The target was a toxin of the type II toxin-antitoxin RelE/ParE family from Cytophagia, and the sequence used may be a single domain of it. The site spanned helices and neighbouring strands, with a mixture of charged and nonpolar side chains. The binder was an antibody Fv, numbered sequentially along VH and along VL. All structures and outcomes here were computed, and none was checked by experiment.

Target sequence: MNSYQVVILKEAAVDLESSIDWYEQQKIGLGLNFLLEFEGIADWLGHNPFLCQESFLFIRKALFPNYPYSIFYAVDEIGFRAEIIAVLHQRINPDEIKKRINFL

Starting design: VH: EVQLVESGGGLVQPGGSLRLSCAASGFTFSRYYMHWVRQAPGKGLEWVASILPRRGSTSYADSVKGRFTISADTSKNTAYLQMNSLRAEDTAVYYCAREAGELSGYGALAYWGQGTLVTVSS VL: DIQMTQSPSSLSASVGDRVTITCRASQSSWLSFAWYQQKPGKAPKLLIYSFRKLQSGVPSRFSGSRSGTDFTLTISSLQPEDFATYYCQQARNYLYTFGQGTKVEIK

Modelled complex:
């Protein structure tokens, strides 16, 4: 199958940076492990952009295997892109994602 | 091939205005953050401003807020820097740069023009 | 405000030497930390992004690492074309800051 380009929106990069910092403050090296797990999921999404179920509207959700976080992304089929919109703790209200969609 | 070509530099008196242009080619212009970065003679790099043309989202260094305006014209694949109320300390080579990835928040500047010199002198 | 302190300001080295350059940031960064090389009269060239990833076309003798807010650029075996000025860069909250630069000179 053709690989999709995975892009991360600036807001999602801010989410990710904050989460990495938080885990690193809990234990040295834990933030790096979080980042490496994110990178593995992002690579997998580029090869499997449609396998995750749609969560809200056309936004799909991928779970971290070892952290209570989710990656929210949309697929641009015309441009062959998987666009990461948010990286959020599972307890976060998905209304935050609605705000970001309105500004895509 | 990604290309960025700056133009519009020159000599201007303090308090004057100048508009720089950055003509872009070889990529989907609207989807990449575009930046202006300047370098005063013999000095280091200083970030000036950024824009994402798709959204019109802009950010500015404190040193230029209120005086400089970054803009983009997606029909011409061109970014602009309007510089008003120019000061001697604005004298620098001004580079146009593009971020490495589409819509990226990472801030790494993968492509650079050759720069255009702005001299602010009485 | 992000403050970046790059050290040393200059260094002299011979071809084949291992060279390290350090950048201390006032805030932590992971994804939005980069290193650039600049030669006189030329635009900067991106070397490292996301603190550790090599840009396409950059030789593997360049590497980046971090420890807390200290970031290090390493050239494992200096080559003649590596004599240049190096800059670190951090981006956070839509603001971008460069270090003041490190000039690497031939000994």
């Amino acid at each position: 199958m053709n690989s999709y380009q995975v892009v991360i929106l600036k807001e999602a990069a801010v989410d990710l940076e904050s989460s990495i910092d938080w885990y690193e403050q809990q234990k040295i090296g834990l933030g790096l492990n979080f980042l490496l797990e994110f990178e593995g999921i992002a690579d997998w999404l580029g090869h499997n952009p449609f396998l995750c179920q749609e969560s809200f509207l056309f936004i799909r959700k991928a779970l971290f295997p070892n952290y209570p976080y989710s990656i929210f992304y949309a697929v641009d089929e015309i441009g062959f892109r998987a666009e990461i919109i948010a990286v959020l703790h599972q307890r976060i209200n998905p209304d935050e994602i609605k705000k970001r969609i309105n500004f895509l | 091939e990604v290309q960025l070509v700056e133009s519009g530099g020159g000599l201007v008196q303090p308090g004057g205005s100048l508009r720089l242009s950055c003509a872009a080619s070889g990529f989907t212009f609207s989807r990449y953050y575009m930046h202006w970065v300047r370098q005063a003679p013999g000095k280091g790099l200083e970030w000036v401003a950024s824009i994402l043309p798709r959204r019109g989202s802009t950010s500015y260094a404190d040193s230029v807020k209120g005086r400089f305006t970054i803009s983009a014209d997606t029909s011409k694949n061109t970014a602009y820097l309007q510089m008003n109320s120019l000061r001697a300390e604005d004298t620098a080579v001004y580079y146009c740069a593009r971020e490495a990835g589409e819509l990226s928040g990472y801030g790494a500047l993968a492509y650079w023009g050759q720069g255009t010199l702005v001299t602010v002198s009485s | 405000d992000i403050q970046m302190t790059q050290s040393p300001s200059s260094l002299s080295a011979s071809v084949g030497d291992r060279v390290t350059i350090t950048c201390r940031a006032s805030q932590s960064s992971w994804l939005s930390f980069a290193w650039y090389q600049q030669k006189p009269g030329k635009a900067p060239k991106l070397l490292i992004y996301s603190f550790r990833k090599l840009q396409s076309g950059v030789p593997s003798r360049f590497s980046g690492s971090r420890s807390g807010t200290d970031f290090t650029l390493t050239i494992s075996s200096l080559q003649p074309e590596d004599f240049a000025t190096y800059y670190c860069q951090q981006a956070r909250n839509y603001l971008y800051t460069f270090g003041q630069g490190t000039k690497v000179e031939i000994k």

At the start, VH L103 in CDR-H3 lay against target L9 and made a backbone hydrogen bond with target K10. VL W30 and L31 covered helical target residues including L16 and I20, and several salt bridges joined the two proteins.

The first variant, VL K53Y in CDR-L2, was a poorer predicted binder than the starting design. The lysine's salt bridge with target E39 became a hydrogen bond from a neutral tyrosine, and VH L103 lost its backbone bond to target K10. Either loss could have mattered.

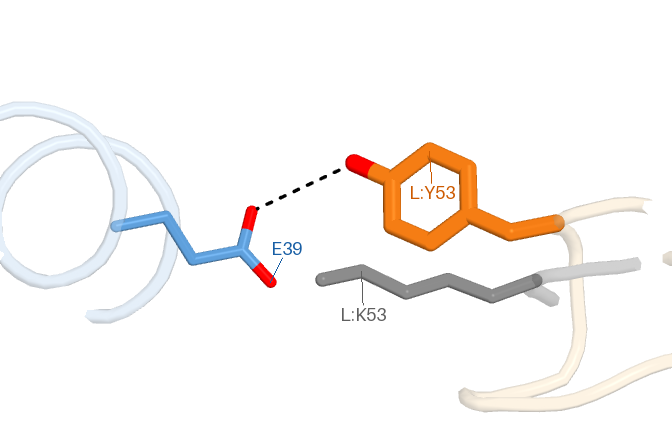
VL K53Y beside target E39, with the old side chain gray, the new one orange and target residues blue. Only one of the repeated predictions is pictured each time, with dashes for its possible hydrogen bonds; the description keeps to bonds found in a majority of the models.

VH L103P also gave a poorer predicted binder. The proline left target L9 and K10 for V6, F38 and A42, while VH E102 lost its salt bridge to target R81. Proline is small and has no backbone NH to donate, which may explain why new polar contacts from CDR-H1 did not compensate.

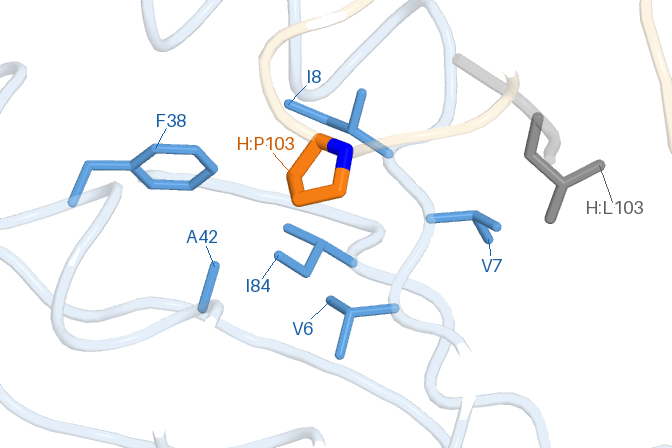
VH L103P near target V6, F38 and A42, with the old binder laid onto the new pose.

With VH G105D in CDR-H3, the predicted binder was poorer. The glycine had only grazed target K10, and the aspartate rested against it without forming a salt bridge. The added contact may not have repaid the cost of confining a charge or restricting the loop.

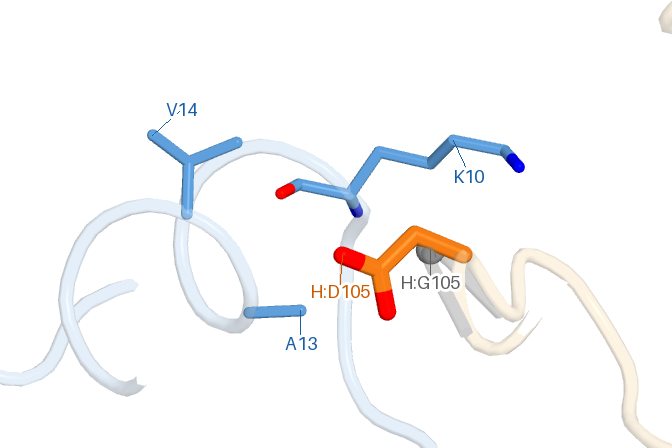
VH G105D with target K10, A13 and V14.

VL K53R made a poorer predicted binder too. Arginine kept both the positive charge and the salt bridge to target E39, so the contacts did not explain the result. The starting design remained the current lead.

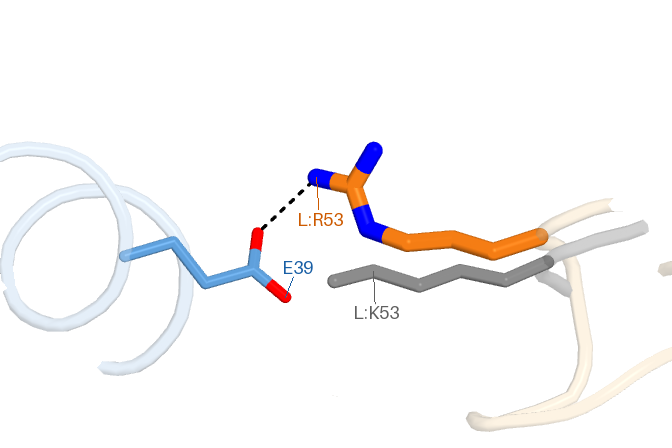
VL K53R beside target E39.

VH L103W produced a better predicted binder and became the current lead. The pose shifted, and the residue's backbone hydrogen bond moved from target K10 to V6. The tryptophan packed against target V6, V7, I8, F38, E39 and A42, where leucine had rested only on L9. Its broad indole ring plausibly suited this largely nonpolar patch between strand and helix, filling it as proline could not. VH Y33 also gained a bond to the target K10 backbone, although VH E102 lost its hold on target R81.

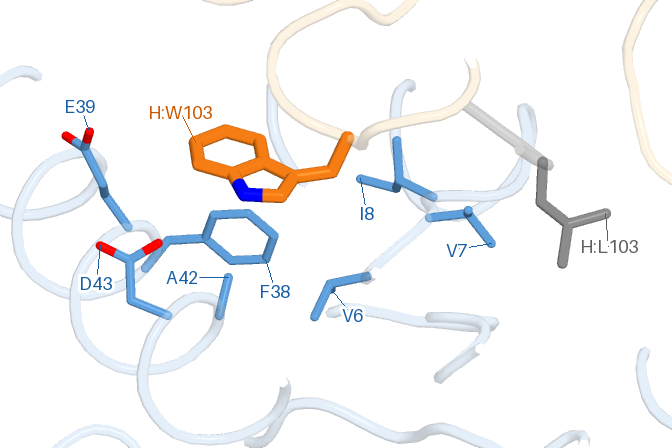
VH L103W among target V6, I8, F38 and A42, with the old binder laid onto the new pose.

Adding VH R31W in CDR-H1 gave a better predicted binder, and the current lead now carried both tryptophans. The arginine had formed a salt bridge with target D76 but also lay against R81, another positive residue. Tryptophan spread across target V7, D76, R81 and E83, and VH R55 gained a salt bridge to E83. A flat, neutral ring probably suited this strand surface of mixed charge better than a cation did.

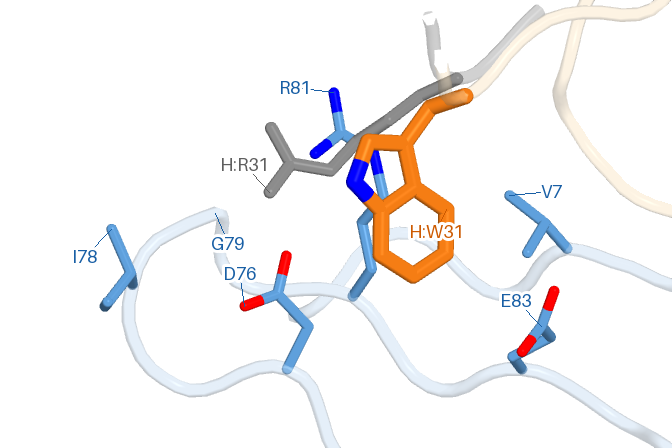
VH R31W with target V7, D76, R81 and E83.

The combination of VH R54G, R55P and E99G with VL Y94E was a far poorer predicted binder. No reliable pose emerged, so its contacts could not be read. In the current lead, both CDR-H2 arginines had paired with target E83, and VL Y94 had rested on target K10, E11 and V14, while VH E99 had no consistent contact. Removing so many anchors was a likely cause, but no one change could be blamed.

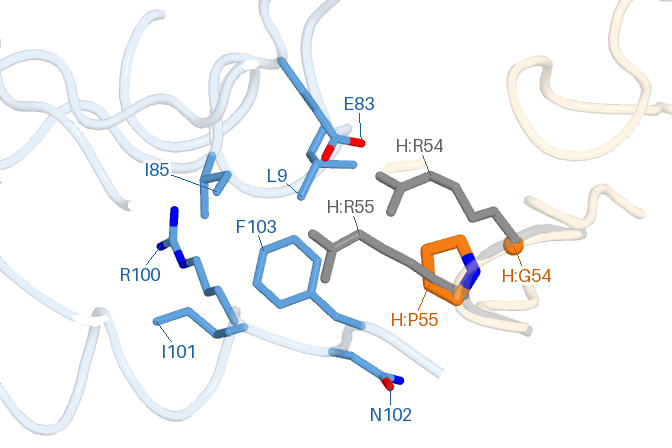
VH R54G and R55P near target L9 and E83, with the variant laid onto the earlier design's pose.

VL N93G in CDR-L3 yielded a poorer predicted binder. The asparagine had hardly reached target V14, whereas the glycine made a backbone hydrogen bond to target E17. However, VL W30 and L31 both lost their own backbone bonds to E17, and VH W31 lost contact with target V7. The exchange seemed unfavorable, even with a salt bridge regained between VL K53 and target E39.

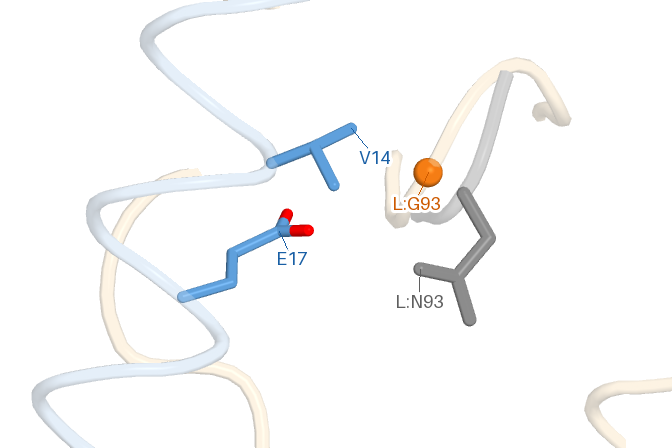
VL N93G with target V14 and E17.

Together, VH W31R and W103F with VL W30Y and L95P made a poorer predicted binder. The pose shifted, with the phenylalanine on target V7, L9 and E83, away from the patch around F38, and the restored arginine close to the like charge of target R81. VL Y30 kept target I20 and E24 but lost L32 and L35, and VL position 95 had no lasting contact either way. Losing both VH tryptophans was a plausible cause, though the changes were not separated.

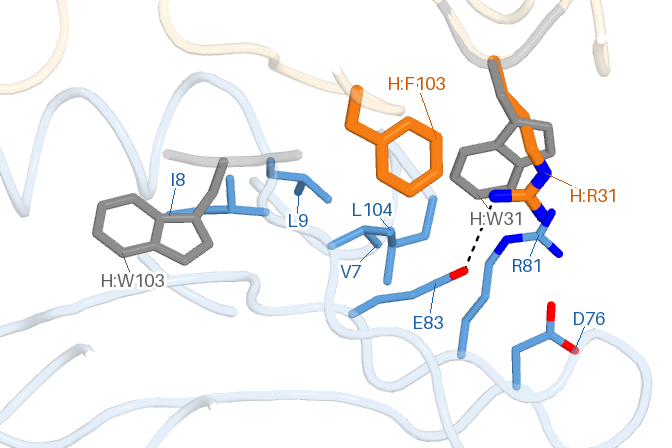
VH W103F and W31R near target V7, L9, R81 and E83, with the old binder laid onto the new pose.

VL Y94F in CDR-L3 was a poorer predicted binder as well. The ring still lay on target K10, E11 and V14. Elsewhere, VH S50 gained a hydrogen bond to K10 and VL R92 stopped packing against target E17. The tyrosine hydroxyl may have suited these charged surroundings, but the contacts offered no clear explanation.

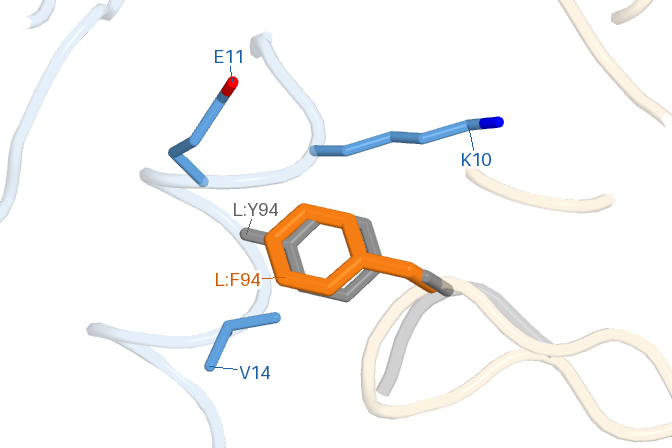
VL Y94F with target K10, E11 and V14.

A poorer predicted binder came from VH G101D in CDR-H3. Both residues only brushed target Q5, V6 and V7, so the contacts left the outcome unexplained. An aspartate without a charged partner may have been costly so near VH W103.

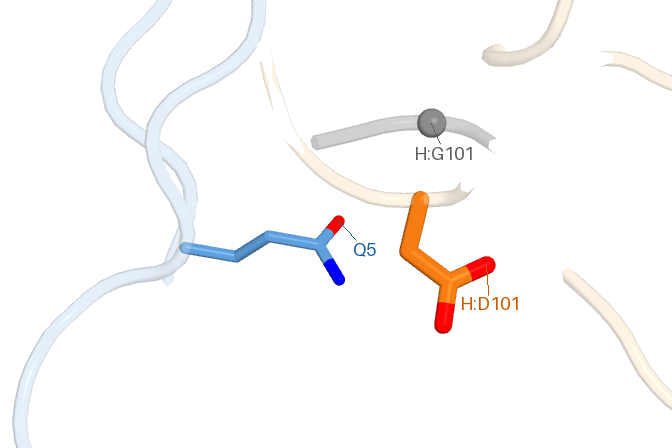
VH G101D beside target Q5.

Combining VH W31R, P53A, W103F and A108Q resulted in a far poorer predicted binder. The pose shifted, and the phenylalanine took up the original leucine's contacts with target L9 and K10. The arginine paired with target D76 and E83 but again sat near R81. VH positions 53 and 108 had no stable target contact before or after. As a group, the changes abandoned the nonpolar patch and cost VH R54 its salt bridge to target E83.

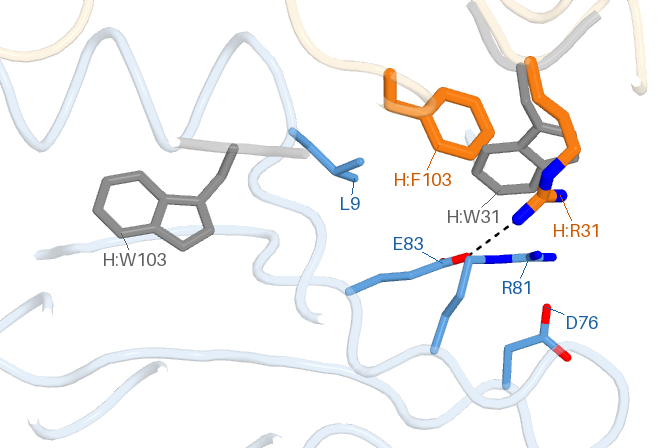
VH W103F and W31R with target L9, D76, R81 and E83, with the old binder laid onto the new pose.

On its own, VH W103Y was a poorer predicted binder. Tyrosine touched target V7 and L9, giving up the backbone bond to V6 and the packing against I8, F38, E39 and A42. New bonds from VL S32 to target E17 did not make up the difference. This suggested that the patch called for the size and shape of an indole, beyond aromatic character alone.

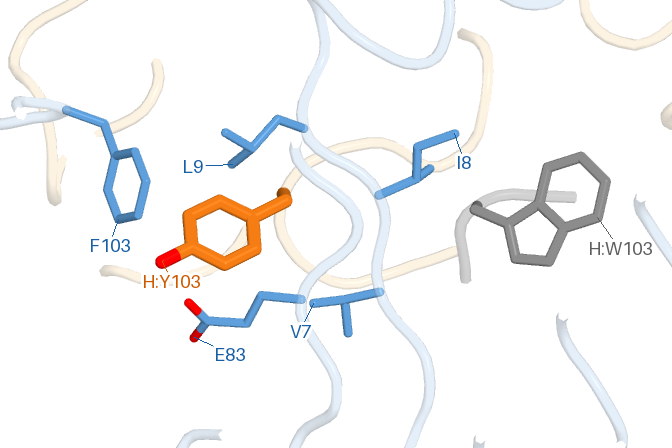
VH W103Y near target V7, I8 and L9, with the old binder laid onto the new pose.

VL W30Y, L31F, R92N and N93G together gave a better predicted binder, which became the current lead. In CDR-L1, Y30 lost target L32 and L35 but packed along E17, I20, D21 and E24 and hydrogen-bonded to D21, a sensible setting for a ring with a polar tip. VL F31 retained leucine's contacts with target A13, L16 and E17. VL N92 gave up the arginine's salt bridges to target E17 and D21, and VL G93 only skimmed target V14. Meanwhile, VH W103 lost target V7 but reached L16 and L35. Closer packing may have outweighed the lost charge pairs, but the credit belonged to the set, since N93G alone had given a poorer predicted binder.

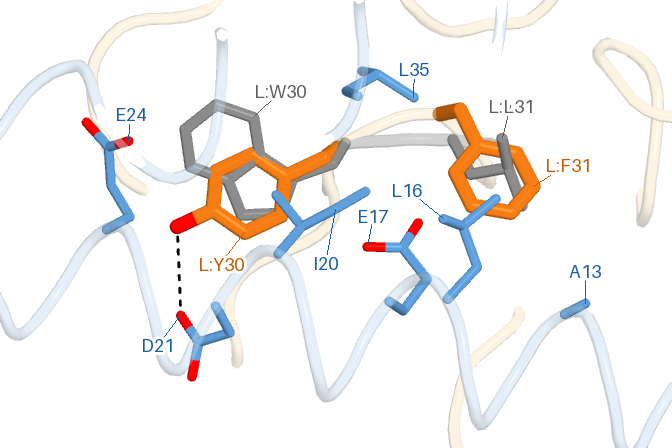
VL W30Y and L31F with target A13, L16, E17, I20, D21 and E24.

VH S57T and G101D with VL S29Y and Y94I formed a far poorer predicted binder. VL position 29 lost its hydrogen bond to target E17, and the isoleucine did not keep the tyrosine's packing on target K10, E11 and V14. VH position 57 lost its faint contact with K10, as did the backbone hydrogen bond of neighbouring VH T58, while VH D101 still only brushed target Q5, V6 and V7. The damage may have been shared among several changes.

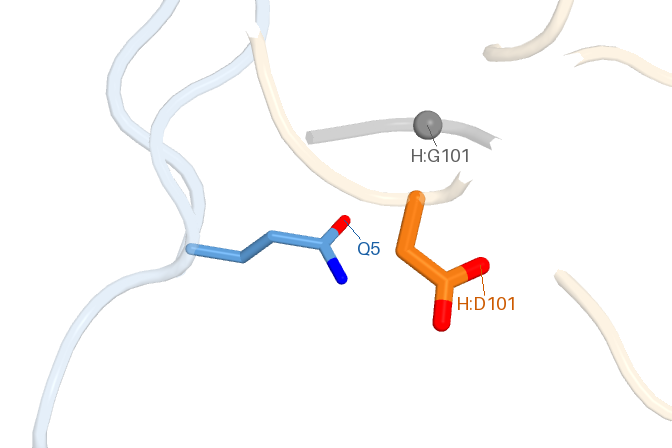
VH G101D beside target Q5.

The best design overall carried VH R31W and L103W with VL W30Y, L31F, R92N and N93G. It was a far better predicted binder than the starting design, with a confidently modelled interface.

Final design: VH: EVQLVESGGGLVQPGGSLRLSCAASGFTFSWYYMHWVRQAPGKGLEWVASILPRRGSTSYADSVKGRFTISADTSKNTAYLQMNSLRAEDTAVYYCAREAGEWSGYGALAYWGQGTLVTVSS VL: DIQMTQSPSSLSASVGDRVTITCRASQSSYFSFAWYQQKPGKAPKLLIYSFRKLQSGVPSRFSGSRSGTDFTLTISSLQPEDFATYYCQQANGYLYTFGQGTKVEIK

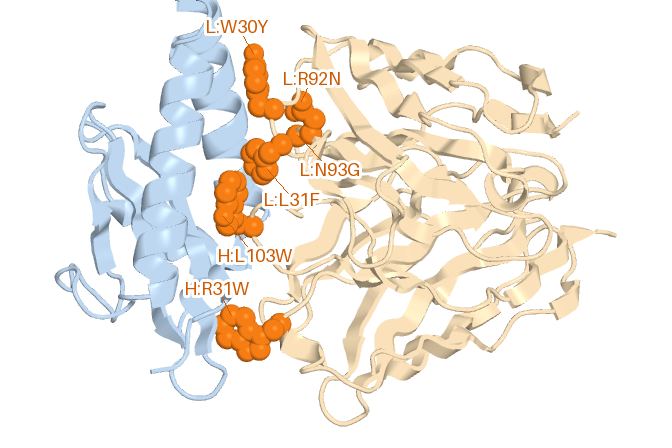
The final complex, with the target pale blue, the binder pale orange and side chains that differ from the start as orange spheres.

For this target, the predictions favored tryptophan at VH 103, filling the patch formed by target V6, I8, L16, L35, F38 and A42, and another at VH 31, lying across target V7, D76, R81 and E83. They favored tyrosine at VL 94 against target K10, E11 and V14, and lysine at VL 53 opposite target E39. The best model also had VL Y30 and F31 along the helix, with CDR-L1 hydrogen bonds to target E17 and D21, and VH R54 and R55 paired with target E83, although those residues were not tested singly. The predictions argued against smaller residues at VH 103, arginine at VH 31 beside target R81, and aspartate in place of the glycines at VH 101 and 105.